The target is a PIN domain-containing protein from a Flavobacteriales bacterium, possibly one domain of a longer chain. The site combines a helical face with neighbouring strands and loops, including residues near both ends of the sequence. The binder is a 122-residue nanobody.

Target sequence: MMRVLVDSDVVIAAMAGNEDQSASSTVVMNALSAGAFTGLTTPILLANIMYILGNKWRVSRKYQDRPRVARAMNSLLPMFTLLPVNMADFYASLASEFADLEDAVQHSAAVHAGNVDAILTCNVKDYRTASLP

Starting nanobody: QVQLQESGGGLVQAGGSLRLSCAAAGRTFRILVMGWFRQAPGKEREFVGTMTSSNGKTYYADSVKGRFIISRDNAKNTVYLQMNSLKPEDTAVYYCAALAISTSSRRLHPYWGQGTQVTVSS

The two are predicted to dock like this:
């Protein structure tokens, strides 16, 4: 079964996105839920998802809608396998030619795992080429 | 790149049946999932059902379970939507969707067809 690292922007688009990306991200998330591939994530991507959803779903300017975020995360977490991120992945990111250092960390974690078949992101027009063994 | 072409749409009376087809064409790709979405006037695009290519497993929206059946031919890359016991509420543009990977880049992309109109008269 294919093992696919799913970027946080895909998940966020499906849960709370605008119409441009919501339908395509829904295809991805339904495929994942149906077992079409093994979904991979990282601690960094999960934290980013929680942060962005918490900012989008608020009960006031001061307070997030914590129960809504919790319900979303509880539905998402079982769908994914967690890839570890080590200090070596950060050093690799800093040495890389990636324009976005956070993306470089995720890429390094995927290479480090050695069994990631693809990386999925919403930016389909200008994909950065990723080397995966 | 995957190109999806829907066919089989049309006008049908309530209680009737209709079969949609979606053919996938292109070079150097592997399809993981194919399926159907629909969009009624003034509404958001809604999930209808999918089929996983590797094992043929299907998943349906609650609103169509028991009435709609997704199948494929043995040549793969073509899926069908058999729509039975049609209701006026099923009137929509039906879109084929696919999740496919380029074998060269290992990048996974969703793809969409142009849509086919289904109209169910009361």
């Amino acid at each position: 079964m294919m093992r696919v690292l799913v970027d946080s922007d895909v998940v966020i688009a499906a849960m709370a996105g605008n119409e441009d990306q919501s339908a395509s991200s829904t295809v991805v998330m339904n495929a994942l839920s149906a077992g079409a591939f093994t979904g991979l994530t990282t601690p960094i991507l999960l934290a980013n998802i929680m942060y962005i959803l918490g900012n989008k779903w608020r009960v006031s300017r001061k307070y997030q809608d914590r129960p809504r975020v919790a319900r979303a995360m509880n539905s998402l977490l079982p769908m994914f396998t967690l890839l570890p991120v080590n200090m070596a992945d950060f050093y690799a990111s800093l040495a890389s030619e990636f324009a976005d250092l956070e993306d470089a960390v995720q890429h390094s974690a995927a290479v480090h795992a050695g069994n990631v078949d693809a990386i999925l992101t919403c930016n389909v027009k200008d994909y950065r080429t990723a080397s995966l063994p | 790149q995957v190109q999806l072409q829907e066919s089989g749409g049309g006008l049908v009376q309530a209680g009737g049946s209709l079969r949609l087809s979606c053919a996938a064409a292109g070079r150097t790709f592997r399809i993981l999932v194919m399926g159907w979405f629909r969009q009624a006037p003034g509404k958001e695009r809604e999930f209808v059902g999918t089929m996983t290519s590797s094992n043929g497993k299907t998943y349906y929206a609650d609103s169509v379970k028991g009435r709609f059946i997704i199948s494929r031919d043995n040549a793969k890359n073509t899926v069908y939507l058999q729509m039975n016991s049609l209701k006026p509420e099923d009137t929509a543009v039906y879109y084929c969707a696919a999740l496919a990977i380029s074998t060269s880049s290992r990048r996974l992309h969703p793809y969409w067809g142009q849509g086919t109109q289904v109209t169910v008269s009361s």

All structures and outcomes here come from computation, with no assay behind them. Residues are numbered sequentially along each chain, without an antibody numbering scheme. Mutations are always in the nanobody, and each candidate is compared with the working design, the best one so far.

## Candidate 1: L99R

Problem: Is there any binding benefit from L99R in CDR3?

Solution: None. It is a predicted liability. L99 rests against target F37, while the arginine variant cannot be placed with confidence. A charged side chain is probably a poor substitute for leucine beside that aromatic ring. The starting nanobody remains the working design.

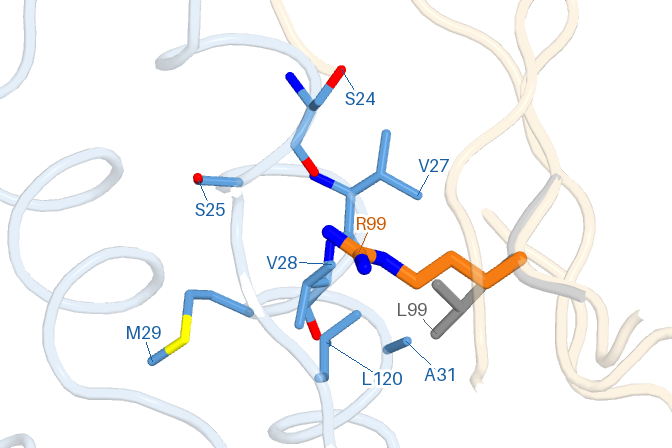
L99R laid onto the earlier pose near target V27, V28 and L120, with the old side chain gray, the new one orange and target residues blue. In every panel, a dashed line is a polar contact in that particular model; the text counts only contacts that most of the models share.

## Candidate 2: L32A

Problem: What is the binding consequence of L32A in CDR1?

Solution: Reduced predicted binding. L32 lies against target M2, and the alanine variant has no reliable pose. A lone methyl group may be too short to keep that hydrophobic contact, so leucine stays.

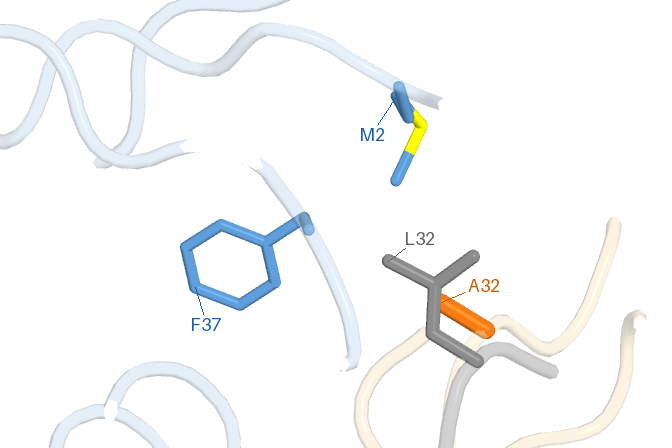
L32A beside target M2 and F37.

## Candidate 3: R106M, R107V and L108V

Problem: How does binding shift, if at all, with R106M, R107V and L108V in CDR3?

Solution: It is not expected to shift appreciably. R106 hydrogen-bonds to the backbone of target L132 and P133, whereas M106 pairs its own backbone with that of target I119. V107 only grazes target Y127, where R107 packs. V108 keeps leucine's contacts with target V4 and L120 and adds a backbone bond to I119. Gains and losses may cancel, and the set is not adopted.

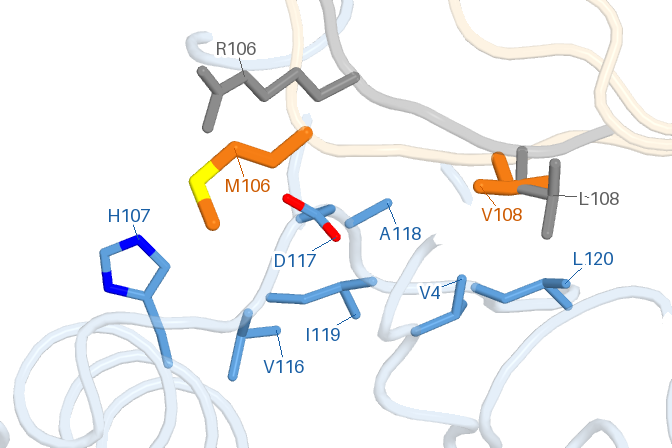
R106M and L108V near target V4, I119 and L120.

## Candidate 4: L32Y

Problem: How would you characterise the binding outcome of L32Y?

Solution: Impaired binding is predicted. Replacing the CDR1 leucine against target M2 with tyrosine leaves the complex uncertain. The ring or its polar hydroxyl may fit poorly, but this candidate cannot separate the two.

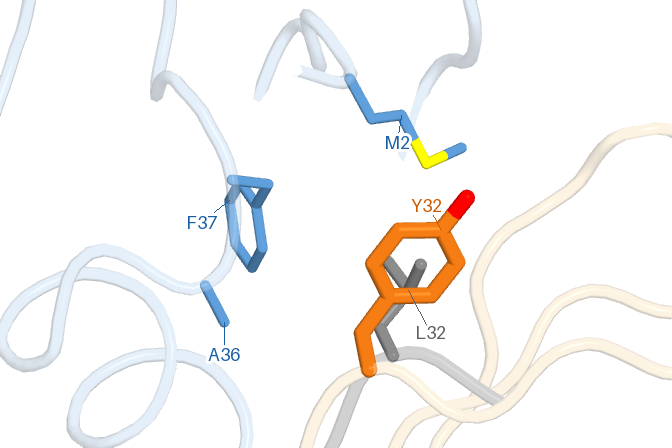
L32Y with target M2, A36 and F37.

## Candidate 5: R30K

Problem: Is this binder improved by R30K in CDR1?

Solution: It appears not; predicted binding is about the same. R30 only brushes target M2, and lysine preserves its positive charge and flexibility, which may explain the tolerance. There is no dependable pose to check this against, and R30 stays.

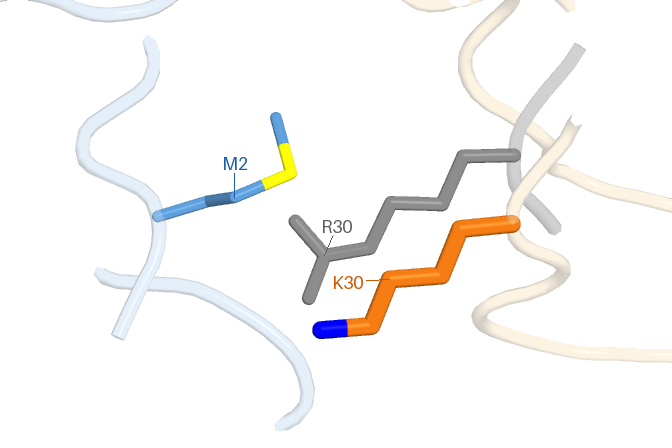
R30K next to target M2.

## Candidate 6: L108R

Problem: Would L108R make this nanobody worse at binding or better?

Solution: Worse, by prediction. In CDR3, L108 sits against the target strand residues V4 and L120. The variant's placement is unclear, but these nonpolar side chains would offer little compensation for burying arginine's charge.

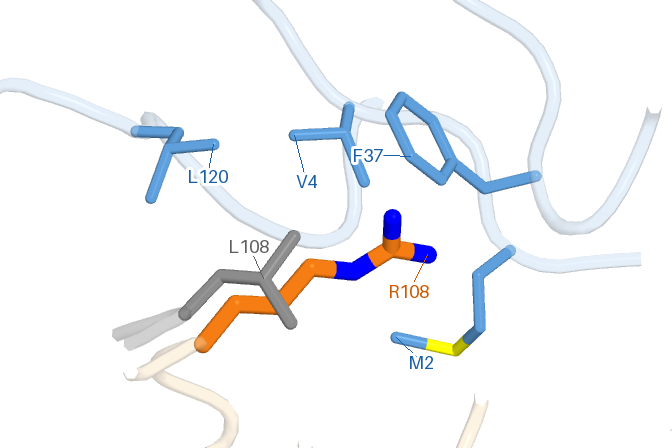
L108R among target M2, V4, F37 and L120.

## Candidate 7: R30S, R106N and L108V

Problem: Do R30S, R106N and L108V bring any binding benefit?

Solution: None. Together they weaken predicted binding. In the working design, R30 skims target M2, R106 bonds to the target backbone at L132 and P133, and L108 meets target V4 and L120. All three side chains become shorter and may lose reach. Without a trustworthy pose or separate trials, none can take the blame.

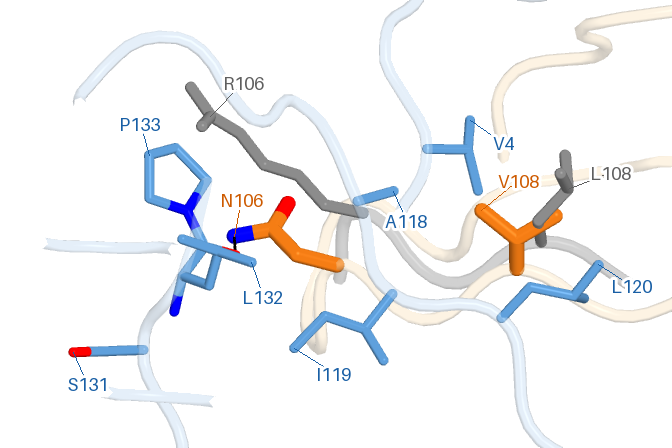
R106N and L108V near target V4, L120, L132 and P133.

## Candidate 8: L108F

Problem: In brief, what does L108F do to binding?

Solution: It reduces modelled binding. Phenylalanine is hydrophobic, like the leucine against target V4 and L120, yet no convincing complex emerges. Taken with L108R, this suggests that size and shape matter here as well as polarity.

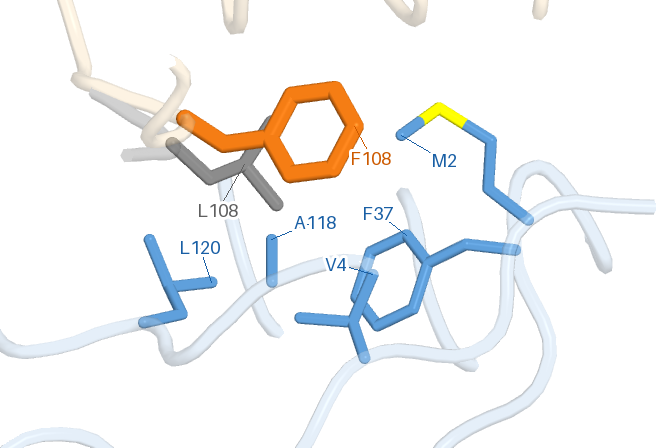
L108F with target V4, F37, A118 and L120.

## Candidate 9: A97L, L99E and R107E

Problem: Which way, if any, does binding move with A97L, L99E and R107E in CDR3?

Solution: It is predicted to move downward. A97 lightly touches target V27, L99 meets target F37, and R107 lies on target Y127. The new contacts are uncertain. Crowding at 97, a carboxylate in nonpolar surroundings at 99 or charge reversal at 107 could each contribute.

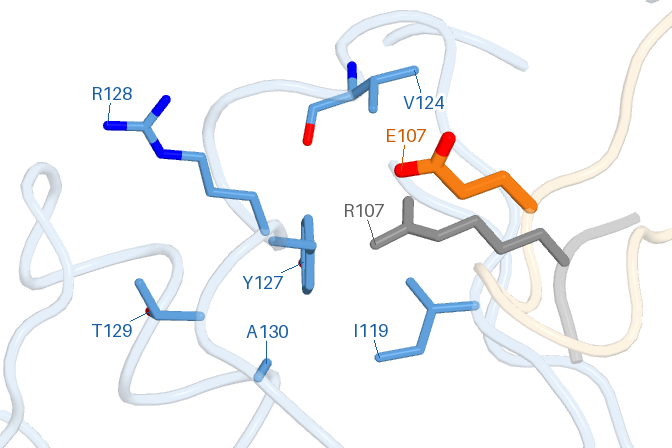
R107E near target V124, Y127 and R128.

## Candidate 10: V33T

Problem: What binding outcome follows from V33T in CDR1?

Solution: Improved predicted binding. Threonine resembles valine in shape, with a hydroxyl replacing a methyl, and both rest on target A31. Elsewhere, binder R30 settles against target M2, T52 against target A34 and P110 against target V27, while R107 loses its packing on target Y127. The local contact does not explain the gain, which may reflect a small repositioning of the nanobody. V33T enters the working design.

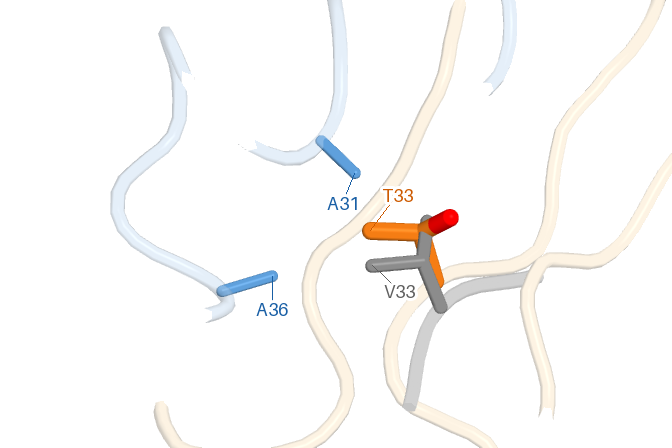
V33T beside target A31 and A36.

## Candidate 11: T33V, R106L and P110F

Problem: Is the binder improved by T33V, R106L and P110F?

Solution: It appears not; predicted binding worsens sharply. The variant has no credible pose. T33V undoes the favourable change at target A31, and leucine lacks arginine's side-chain donors for the target backbone at L132 and P133. Phenylalanine may also crowd target S24 and V27, where the compact P110 fits. Their shares of the loss are unknown.

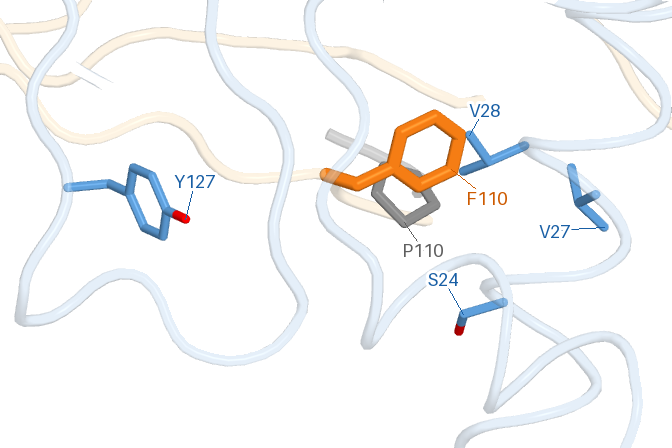
P110F with target S24, V27, V28 and Y127.

## Candidate 12: A98E

Problem: Hypothetically, would A98E make binding worse or better?

Solution: Far worse, in the prediction. A98, near the base of CDR3, hardly reaches target V27, so losing that contact would explain little. The glutamate variant cannot be positioned reliably. Its larger, charged side chain might disturb the loop's own packing.

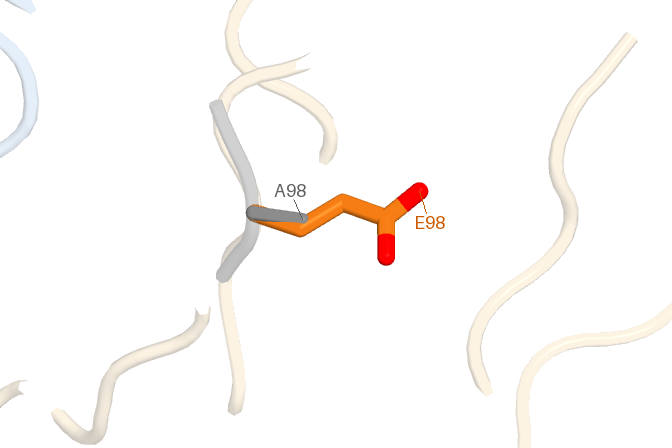
A98E, with no target residue close enough to be drawn.

## Candidate 13: R30Y, T33V and Y59W

Problem: Any binding benefit from R30Y and T33V in CDR1, plus Y59W in CDR2?

Solution: None. The combination is a computed liability. Y30 loses arginine's contact with target M2, and V33 only skims target A31 and A36. W59 lies on target N30, whereas Y59 lies on A34. Binder T52 also leaves target A34. Binder E44 moves away from the like-charged target E19, but any relief seems too small to offset the lost packing.

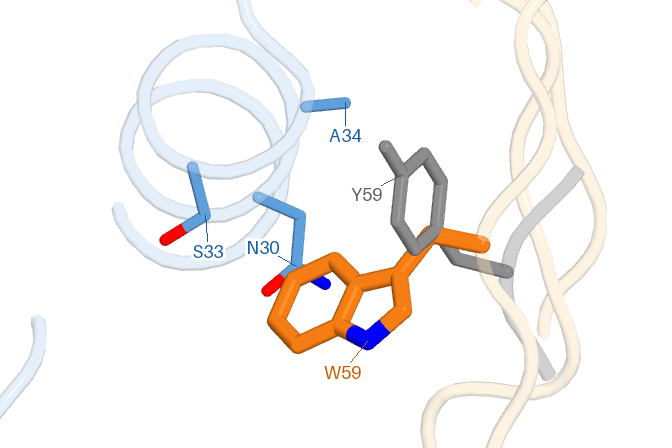
Y59W near target N30, S33 and A34.

## Candidate 14: A97M

Problem: How would you summarise the effect of A97M on binding?

Solution: Greatly reduced predicted binding. A97 makes only glancing contact with target V27, and the methionine variant's pose is unresolved. As at position 98, a light contact need not mean spare room: the base of CDR3 seems to suit small residues.

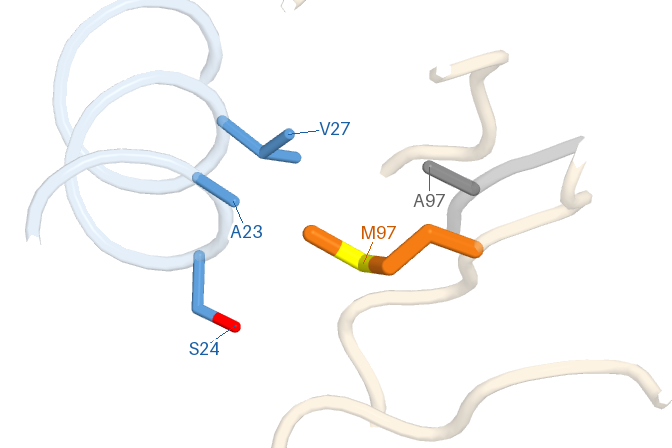
A97M beside target A23, S24 and V27.

## Candidate 15: H109K

Problem: How does binding shift, if at all, with H109K in CDR3?

Solution: It shifts upward in the prediction. Although H109 meets target V124 in the starting nanobody, it has no steady target contact in the working design, and neither does lysine. Binder Y59 gains a hydrogen bond to the backbone of target A34, while L99 loses contact with target V28. The benefit appears indirect, and the contacts leave its cause open. H109K joins V33T.

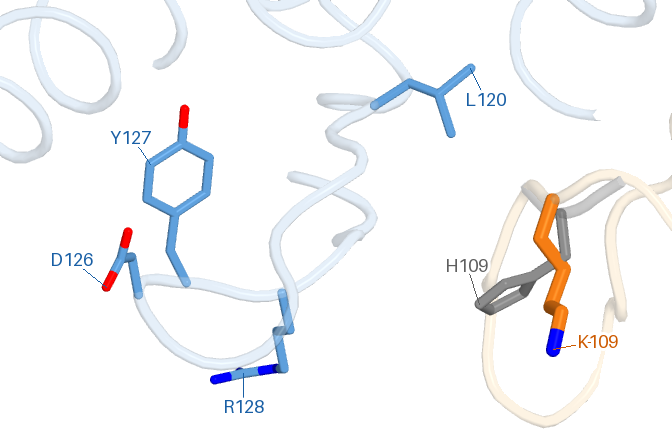
H109K with target L120, D126, Y127 and R128.

## Candidate 16: T52V, R107I and L108V

Problem: How would you characterise binding with T52V in CDR2, plus R107I and L108V in CDR3?

Solution: Improved, as modelled. V52 keeps threonine's contact with target A36 but gives up A34. I107 packs against target V124, whereas R107 merely brushes target R128 and T129. V108 retains target V4, picks up L120 and forms a backbone hydrogen bond with I119.

Elsewhere, binder L99 gains target V28 and L120, and I101 gains target A118, though L32 loses target F37. Valine and isoleucine favour extended backbones, which may help CDR3 lie along the target strand. No single mutation earns the credit, and L108V also appears in the neutral and unfavourable sets above. All three are carried forward.

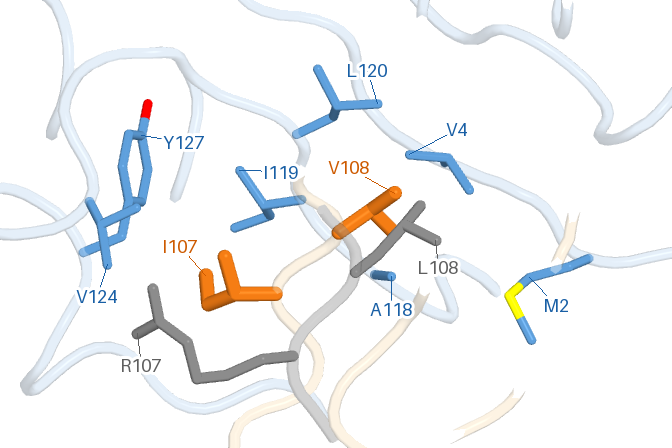
L108V and R107I near target V4, I119, L120 and V124.

## Candidate 17: L32N, I101W and R106N

Problem: Do L32N, I101W and R106N improve this binder?

Solution: It appears not; computed binding falls steeply. N32 trades leucine's contact with target M2 for packing and a backbone hydrogen bond at target A36. W101 keeps target M2 and reaches V4 and F37 in place of A118. N106 loses arginine's bonds to target I119, L132 and P133.

Binder V108 also loses target V4 and its bond to I119, and Y59 loses its bond to target A34. The bulky tryptophan, the shorter asparagine or both may unsettle the strand pairing. The set is dropped.

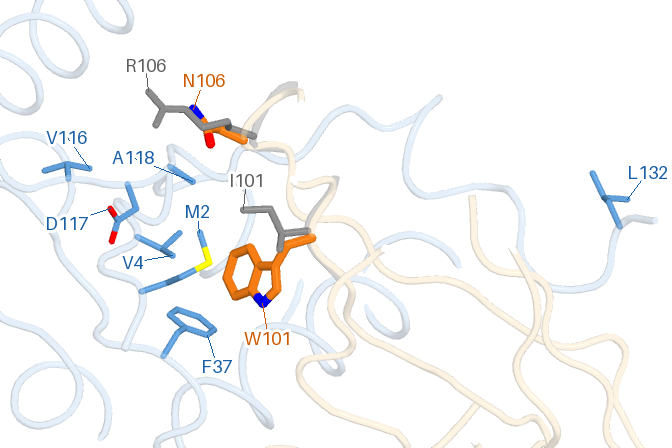
R106N and I101W among target M2, V4, F37, A118 and L132.

## Candidate 18: L32F

Problem: Would L32F make binding worse or better?

Solution: Neither, as far as the prediction shows. F32 keeps leucine's contact with target M2 and adds target A36 and F37. However, binder Y59 loses its bond to target A34, and I101 leaves target A118, perhaps cancelling the gain. The contrast with L32Y hints that tyrosine's hydroxyl is the difficulty, although the two are tested in different working designs. Leucine stays.

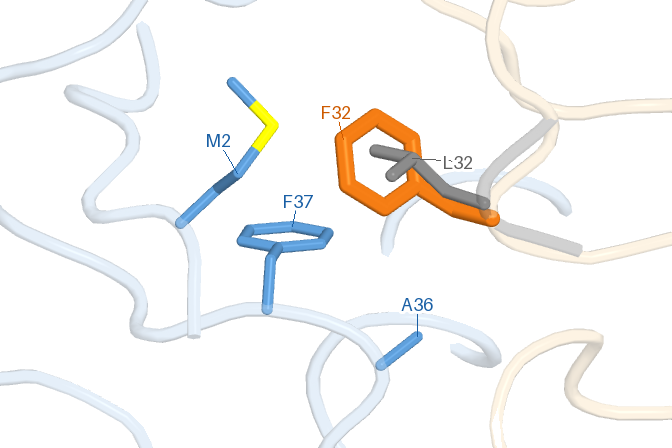
L32F beside target M2, A36 and F37.

## What this target wants

The best design is candidate 16, carrying V33T, T52V, R107I, L108V and H109K. Its predicted binding is far better than the starting nanobody's, and its interface is modelled with confidence.

Final nanobody: QVQLQESGGGLVQAGGSLRLSCAAAGRTFRILTMGWFRQAPGKEREFVGTMVSSNGKTYYADSVKGRFIISRDNAKNTVYLQMNSLKPEDTAVYYCAALAISTSSRIVKPYWGQGTQVTVSS

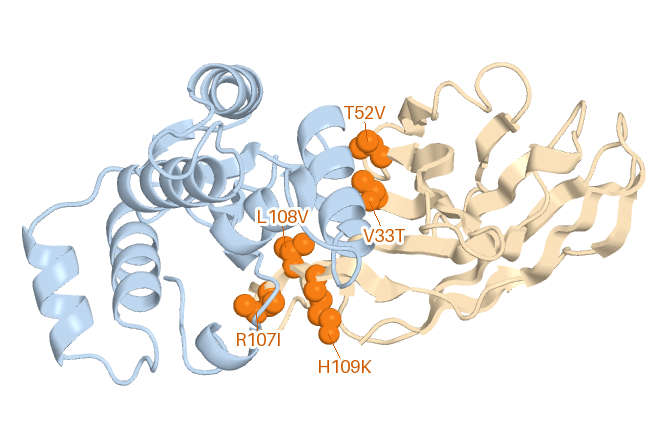
The final complex, with the target pale blue, the binder pale orange and side chains that differ from the start as orange spheres.

The predictions favour a CDR3 that pairs its backbone with target I119 and presents moderately sized hydrophobic side chains. Binder L99 covers target V28, F37 and L120, while I101 meets target M2 and A118. The branched I107 and V108 cover target V124, V4 and L120. Arginine at 106 reaches the target's terminal backbone, and no combination replacing it improves predicted binding.

In the other loops, the predictions favour leucine or phenylalanine at 32 against target M2, and threonine over valine at 33 against target A31. Binder V52 and Y59 meet target A36 and A34. Along the target helix, binder P110 and the framework aromatics F37, F47 and W112 supply further packing, though those aromatics are never varied. Lysine is preferred to histidine at 109 despite having no steady contact.

The predictions argue against charge at binder positions 99 and 108, an aromatic ring at 108, alanine or tyrosine at 32, and larger replacements for A97 and A98. Overall, they favour a close nonpolar fit that leaves the hydrogen bonds to the target's backbone intact.